A nanobody against endoribonuclease YbeY

A phenylalanine on one of the target's helices marks this site, beside a sheet whose edge offers backbone hydrogen bonds. The target is YbeY from Pseudobdellovibrionaceae, and the binder is a 121-residue nanobody. All structures and binding effects here are computed, and none has been checked by experiment.

Target sequence: MKVNIVNEPEKLLSAPQLKKLVQRICRYFAVKKIRNRQMLLKKKELTVVFLSRAEMKTINYQFRKKNKPTDILSFASGDPESLGELLLCLPVLEEQAKRQQHSLQHETAYMLIHGILHLLGYDHELSKAEEQLMFRLQDRCFEEISRLFRSNIQSNST

Starting nanobody: QVQLVESGGGLVQAGGSLRLSCAASGFIDNLIFAWWYRQAPGKEREWVAAITLTSGSTWYADSVKGRFTISRDNAKNTVYLQMNSLKPEDTAVYYCNVLQLLGEAYSTSYWGQGTQVTVSA

Predicted starting complex, target first:
């Protein structure tokens, strides 16, 4: 999976580190018995874009009619070569990380896992059972990723 | 459907400049990003510049920072790539790519045919 990182924030991770993180998430799910996993084997590209509050607010209003920024938007691509786009708002993720008492790196990694599951067709808003399934998949993936990047993701327990 | 037409490529000496254009037509509602990609012979396609069509924010690959400028003219539905201080390693086919958002969390991309840029020593 070729990963395009656009506008990576200086205070998060370098673009190579973000690429490795996203690629590891994709490899993790590619070998699991999960919905649409063959898309991770067949699709060649995934794009991650970091947006300001204003940019996210504009897009969130245009497509969800909510005049506020959100943490992530996921768009599954109709292009046969692309898995889709993940649009993240770092300032919103910073606020969430503070409220959840964990690092920005932790919040971002967890949100990337969440976004990739959405691109695979999971939707936590469909039912309680779907929400619980996504939670389990997210938590298991995050645990594996944290073992591989332990000092960078779990060093901040605040 | 969106159709993209690139123009402005050609042969230029090292240190020279070119301006690429990408004109969009058709159903152009909800275009939110435009990209310039390039592909040199025997290499993978790589992005070089990006712009939000909503706010005009821009980003560049490290290899072109300070030399290339992406811009837009929303009245003409056109995206530009100003390429200055060109080097032989900038030789490639340059592709315009735009992202259209379709409601319900779906997207589609459109690609132009590409325009050749050749930079001679």
């Amino acid at each position: 999976m070729k990963v395009n990182i656009v506008n990576e924030p200086e205070k998060l991770l370098s673009a190579p580190q973000l690429k490795k993180l996203v690629q590891r998430i994709c490899r993790y799910f590619a070998v699991k018995k999960i919905r649409n996993r063959q898309m991770l084997l067949k699709k060649k590209e995934l794009t991650v874009v970091f947006l300001s509050r204003a940019e996210m607010k504009t897009i969130n209003y245009q497509f969800r009619k909510k005049n506020k920024p959100t943490d992530i938007l996921s768009f599954a691509s109709g292009d046969p070569e692309s898995l889709g786009e993940l649009l993240l708002c770092l300032p919103v993720l910073e606020e969430q990380a503070k409220r959840q008492q964990h690092s920005l790196q932790h919040e971002t990694a967890y949100m990337l896992i969440h976004g990739i599951l959405h691109l695979l067709g999971y939707d936590h808003e469909l039912s309680k059972a779907e929400e619980q399934l996504m939670f389990r998949l997210q938590d298991r993936c995050f645990e594996e990723i944290s073992r591989l990047f332990r000092s960078n993701i779990q060093s901040n327990s605040t | 459907q969106v159709q993209l037409v690139e123009s402005g490529g050609g042969l230029v000496q090292a240190g020279g400049s070119l301006r690429l254009s990408c004109a969009a037509s058709g159903f152009i509602d909800n275009l939110i990003f435009a990209w310039w990609y390039r592909q040199a012979p025997g290499k993978e396609r790589e992005w070089v510049a990006a712009i939000t069509l909503t706010s005009g924010s821009t980003w560049y690959a490290d290899s072109v920072k300070g030399r290339f400028t992406i811009s837009r003219d929303n009245a003409k539905n056109t995206v530009y790539l100003q390429m200055n201080s060109l080097k032989p390693e900038d030789t490639a086919v340059y592709y315009c790519n735009v992202l259209q958002l379709l409601g319900e969390a779906y997207s589609t991309s459109y690609w132009g045919q590409g325009t050749q840029v050749t930079v001679s020593a």

Numbering is sequential along each chain. At the start, the nanobody's CDR1 and CDR2 loops reach the helix bearing target Phe63, while CDR3 bonds to the backbone of target Ala76 and Gly78. Each mutant is built on, and compared with, the incumbent, the best design so far.

Mutant 1. Trp59→Ser/Leu101→Phe ranks lower. In the incumbent, CDR2 Trp59 covers target Val6 and Asn7, and CDR3 Leu101 rests against target Phe63 and Phe75. The mutant cannot be placed reliably, so either lost tryptophan surface or crowding by the new ring could be responsible.

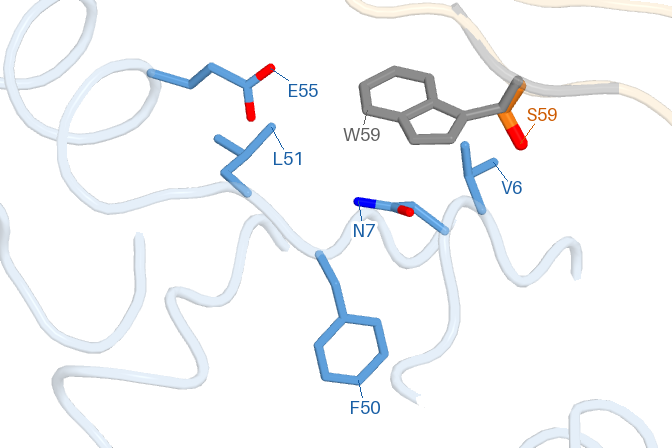
Binder Trp59→Ser, laid onto the earlier pose near target Val6 and Asn7, with the old side chain gray, the new one orange and target residues blue. Each close-up shows one of several predicted models, with close polar atoms joined by dashes; the text goes by what most predictions agree on, which may be fewer bonds.

Mutant 2. Thr52→Asn decreases predicted affinity. This CDR2 threonine only grazes target Glu55, and asparagine merely brushes Glu55 and Ile59. Elsewhere, new contacts include a salt bridge from binder Arg45 to target Asp79, but binder Ala105 loses its backbone bond to target Ala76 and binder Asn30 leaves target Phe63. Those losses may outweigh the gains.

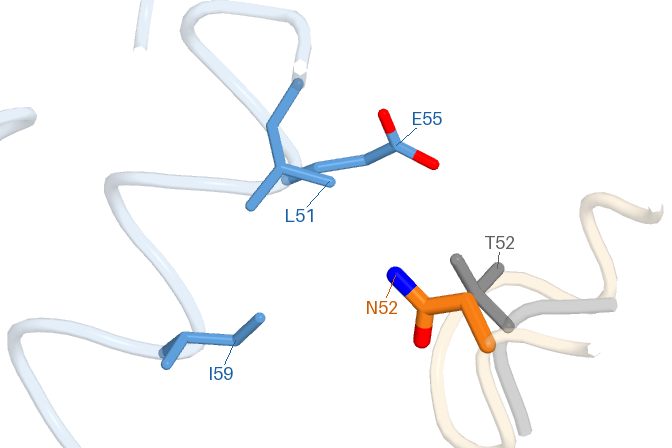
Binder Thr52→Asn beside target Leu51, Glu55 and Ile59.

Mutant 3. Asn30→Gln/Trp59→His is less likely to bind, by the model. CDR1 Asn30 normally hydrogen-bonds to target Gln62 and touches Phe63. Glutamine lengthens that side chain, while histidine offers target Val6 a smaller, more polar ring. No dependable pose emerges to separate the effects.

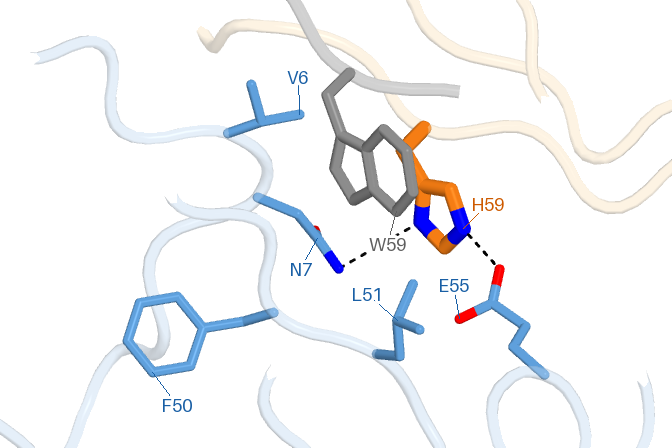
Binder Trp59→His near target Val6, Asn7 and Leu51.

Mutant 4. Tyr106→Gly weakens the modelled interaction. The CDR3 tyrosine lies against target Ala76, between binder residues that bond to the target backbone. Glycine removes the ring and adds flexibility, either of which could explain why the pose becomes uncertain.

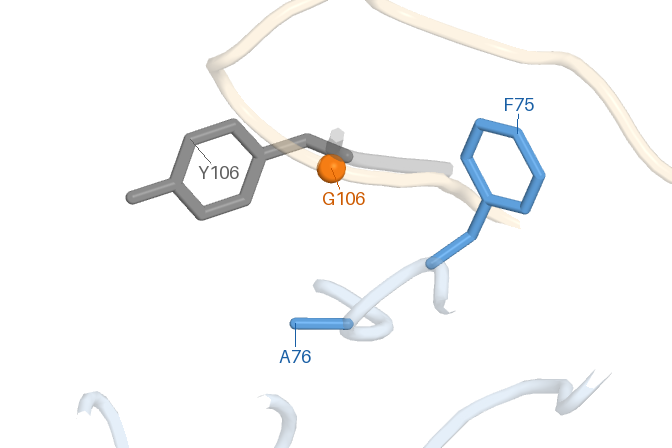
Binder Tyr106→Gly beside target Phe75 and Ala76.

Mutant 5. Ile32→Leu/Thr54→Ser ranks higher and becomes the incumbent. In CDR1, isoleucine only skims target Ile59 and Gln62, whereas leucine settles against Ile59. In CDR2, serine gives up threonine's close contact with target Thr58. Binder Trp47 and Trp59 gain contacts with target Asn4 and Val49, respectively, although binder Asp62 approaches the like-charged target Glu8. Better nonpolar fit is plausible, but this pair does not isolate either substitution.

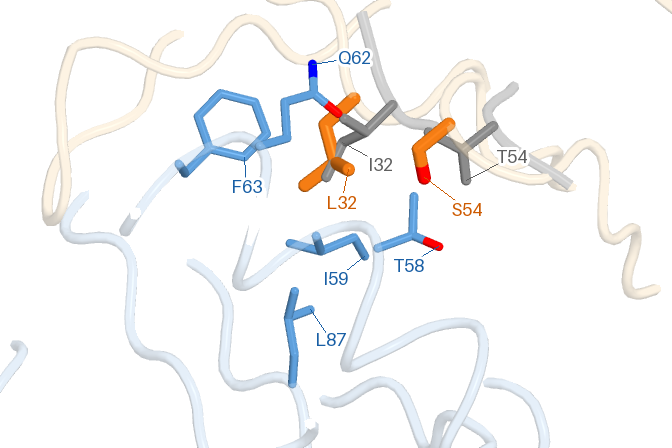
Binder Ile32→Leu/Thr54→Ser near target Thr58, Ile59 and Gln62.

Mutant 6. For Ser109→His, the predicted effect is strongly negative. The CDR3 serine hydrogen-bonds to target Asp79, and histidine bonds to target Glu85 instead. The like-charge approach of binder Asp62 also disappears, which ought to help. The ring may fit this acidic patch poorly, but the contacts do not explain so large a drop.

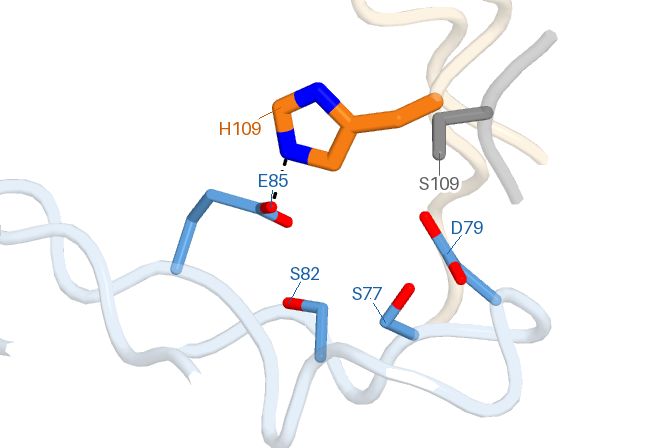
Binder Ser109→His near target Asp79 and Glu85.

Mutant 7. Glu104→Asp/Tyr106→Gly ranks far lower, with no reliable pose. Aspartate shortens a CDR3 side chain that leans on target Arg64, and glycine again strips the ring from target Ala76. Glycine was already unfavorable alone, so the aspartate's share is unclear.

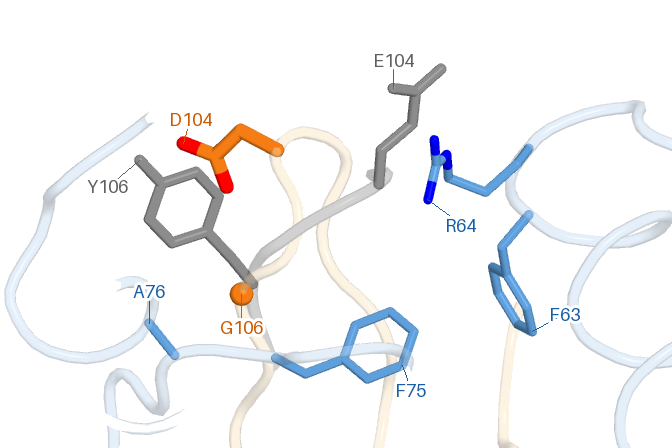
Binder Glu104→Asp/Tyr106→Gly, laid onto the earlier pose near target Arg64 and Ala76.

Mutant 8. With Gly103→Phe/Ser107→Ala, predicted affinity decreases sharply. CDR3 Gly103 lightly touches target Phe63 and Phe75, while binder Ser107 bonds to the backbone of target Ala76 and Gly78 and to Glu85. Phenylalanine may not fit, and alanine lacks a hydroxyl for the glutamate, but the pose is too uncertain to test either idea.

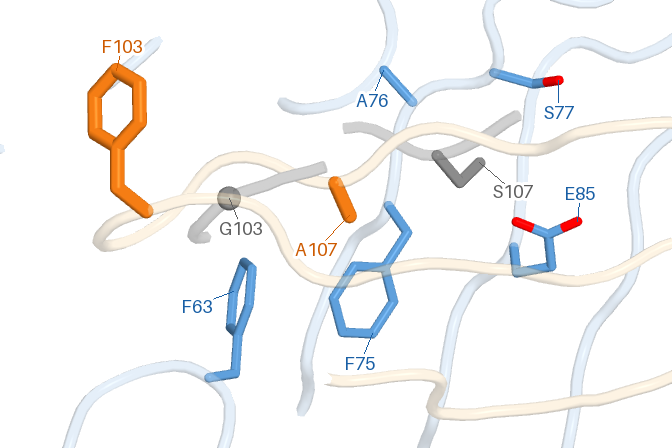
Binder Gly103→Phe/Ser107→Ala near target Phe63, Phe75 and Glu85.

Mutant 9. Ala105→Gly/Ser107→Asp is much less likely to bind, by the model. Both original CDR3 residues pair with the target backbone at Ala76. Glycine could loosen that pairing, and aspartate could repel target Glu85. Both remain inferences, since the mutant finds no convincing placement.

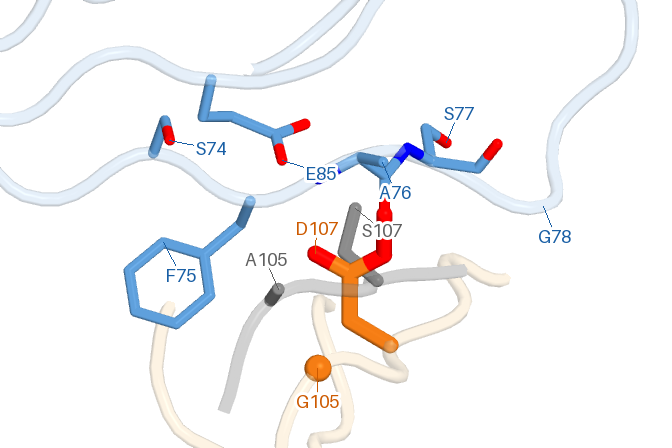
Binder Ala105→Gly/Ser107→Asp near target Ala76, Gly78 and Glu85.

Mutant 10. Leu101→Val makes the modelled interaction much stronger and is carried forward. Valine keeps leucine's contacts with target Phe63 and Phe75, and binder Leu32 now reaches both rings too. The shorter side chain probably leaves room for CDR1 and CDR3 to share this aromatic patch.

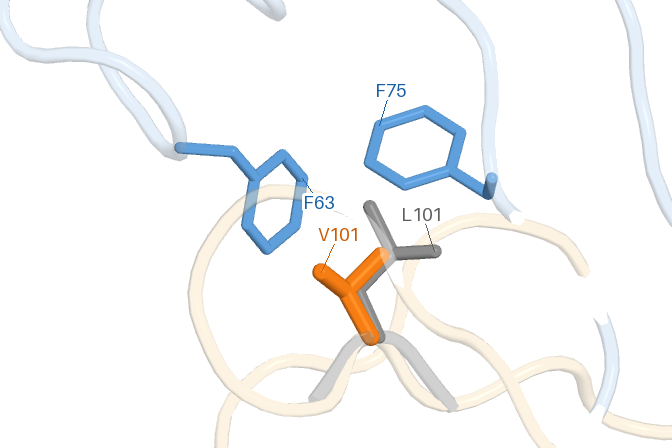
Binder Leu101→Val beside target Phe63 and Phe75.

Mutant 11. Leu32→Ile ranks far lower. Leucine contacts target Ile59, Phe63 and Phe75, while isoleucine keeps only Phe75 and adds Gln62. Binder Asn30 also loses target Phe63, and binder Phe33 and Trp59 lose target Val49. Because the two side chains are isomers, shape is the likely cause, with branching next to the backbone fitting less well here.

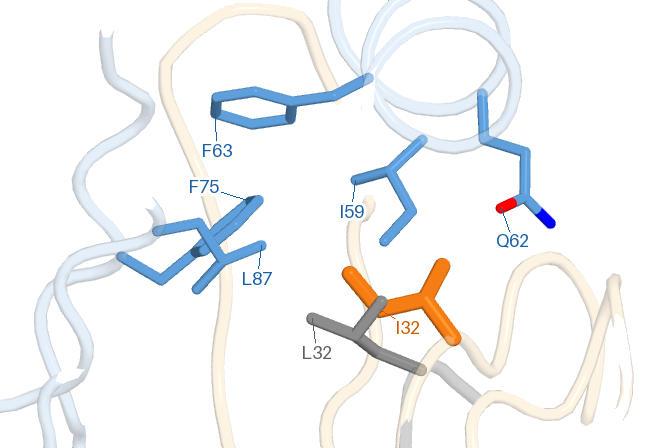
Binder Leu32→Ile among target Ile59, Gln62, Phe63 and Phe75.

Mutant 12. Thr52→Leu/Ala105→Met increases predicted affinity, giving a new incumbent. Threonine has no lasting target contact, but leucine lies against target Glu55 and Ile59. Methionine preserves the backbone bond to target Ala76 and extends to His118. Binder Trp111 gains a hydrogen bond to target Asp79, while binder Leu32, Ser57 and Trp59 lose packing against target Phe75, Glu55 and Val49, respectively. Either longer side chain could help by covering more surface.

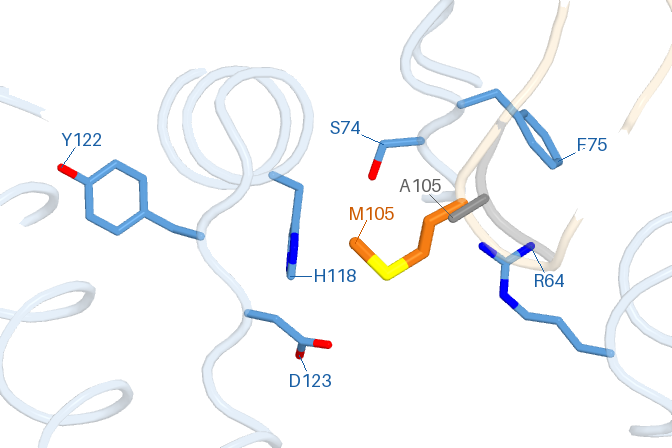
Binder Ala105→Met near target Arg64, His118 and Tyr122.

Mutant 13. Asn30→Ile/Ser55→Leu ranks about level, so the incumbent stays. In CDR1, isoleucine makes only glancing contact with target Phe63, where asparagine sat closely. In CDR2, leucine turns serine's faint contact with target Glu55 into a firm one, and binder Ser57 packs there again. These changes may cancel, or each may matter little.

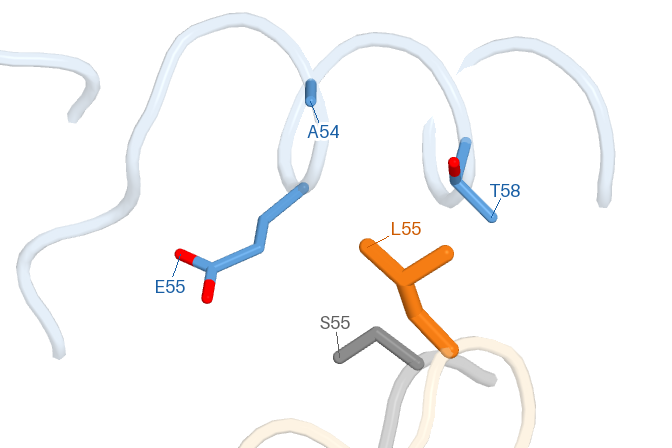
Binder Ser55→Leu near target Ala54, Glu55 and Thr58.

Mutant 14. The predicted effect of Leu32→Val/Ser54→His is strongly negative. Valine touches target Phe63 but gives up leucine's contact with Ile59, and histidine meets target Thr58, which serine only skims. Losing Ile59 echoes mutant 11, although the histidine may also contribute.

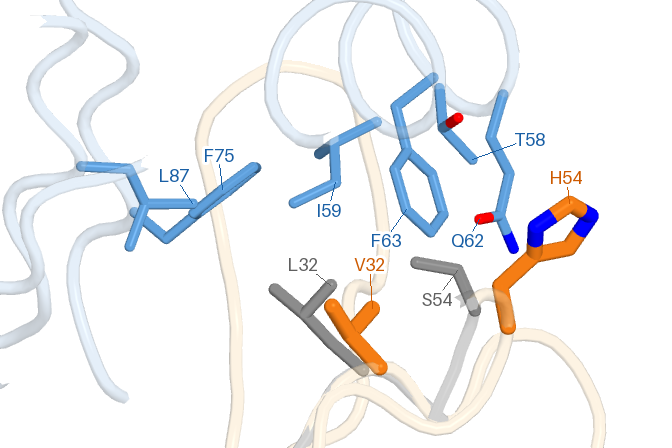
Binder Leu32→Val/Ser54→His near target Thr58, Ile59 and Phe63.

Mutant 15. Trp59→Asn/Ser107→Tyr greatly weakens the modelled interaction and leaves the pose unresolved. Asparagine replaces a broad ring spanning target Val6, Asn7 and Leu51. Tyrosine adds bulk where serine nestles against target Phe75 and bonds to Ala76, Gly78 and Glu85. Either change could disrupt the fit.

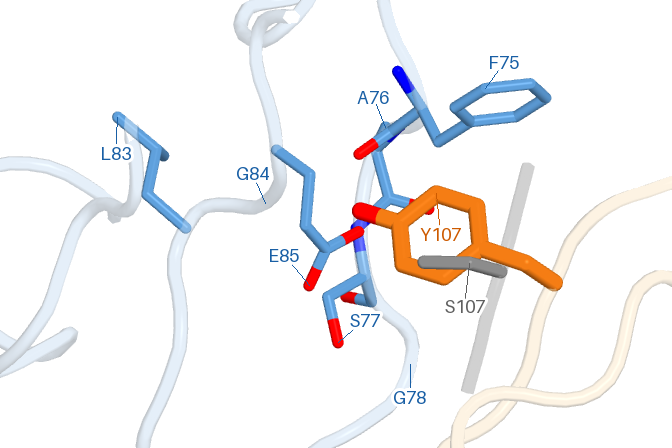
Binder Ser107→Tyr, laid onto the earlier pose near target Phe75, Ala76 and Glu85.

The best design is mutant 12, carrying Ile32→Leu/Thr52→Leu/Thr54→Ser/Leu101→Val/Ala105→Met. It ranks far higher than the start, and its interface is predicted with confidence.

Final nanobody: QVQLVESGGGLVQAGGSLRLSCAASGFIDNLLFAWWYRQAPGKEREWVAAILLSSGSTWYADSVKGRFTISRDNAKNTVYLQMNSLKPEDTAVYYCNVLQVLGEMYSTSYWGQGTQVTVSA

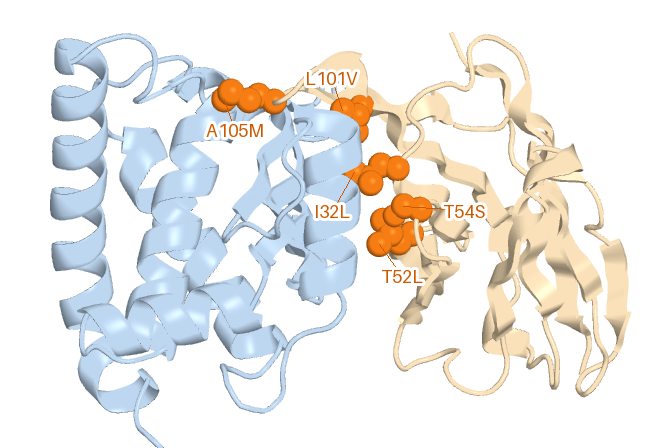
The final complex, with the target pale blue, the binder pale orange and side chains that differ from the start as orange spheres.

The predictions favor nonpolar side chains of the right shape around target Ile59, Phe63 and Phe75. The clearest cases are binder Leu32 over isoleucine and binder Val101 over leucine. Binder Leu52 and Met105, supported only as a pair, extend the interface to target Glu55 and His118.

They also favor keeping CDR3 paired with the backbone of target Ala76 and Gly78, with an aromatic Tyr106 and small hydroxyl-bearing Ser107 and Ser109 near target Glu85 and Asp79. Binder Phe33, Trp35, Trp47 and Trp59 supply aromatic cover for the sheet around target Val6 and Val49.

By the model, the substitutions to avoid are asparagine at binder position 52, isoleucine at 32, glycine at 106 and histidine at 109. Every mutant replacing binder Trp59 or Ser107 also ranks lower, so both are best kept, though neither is ever changed alone.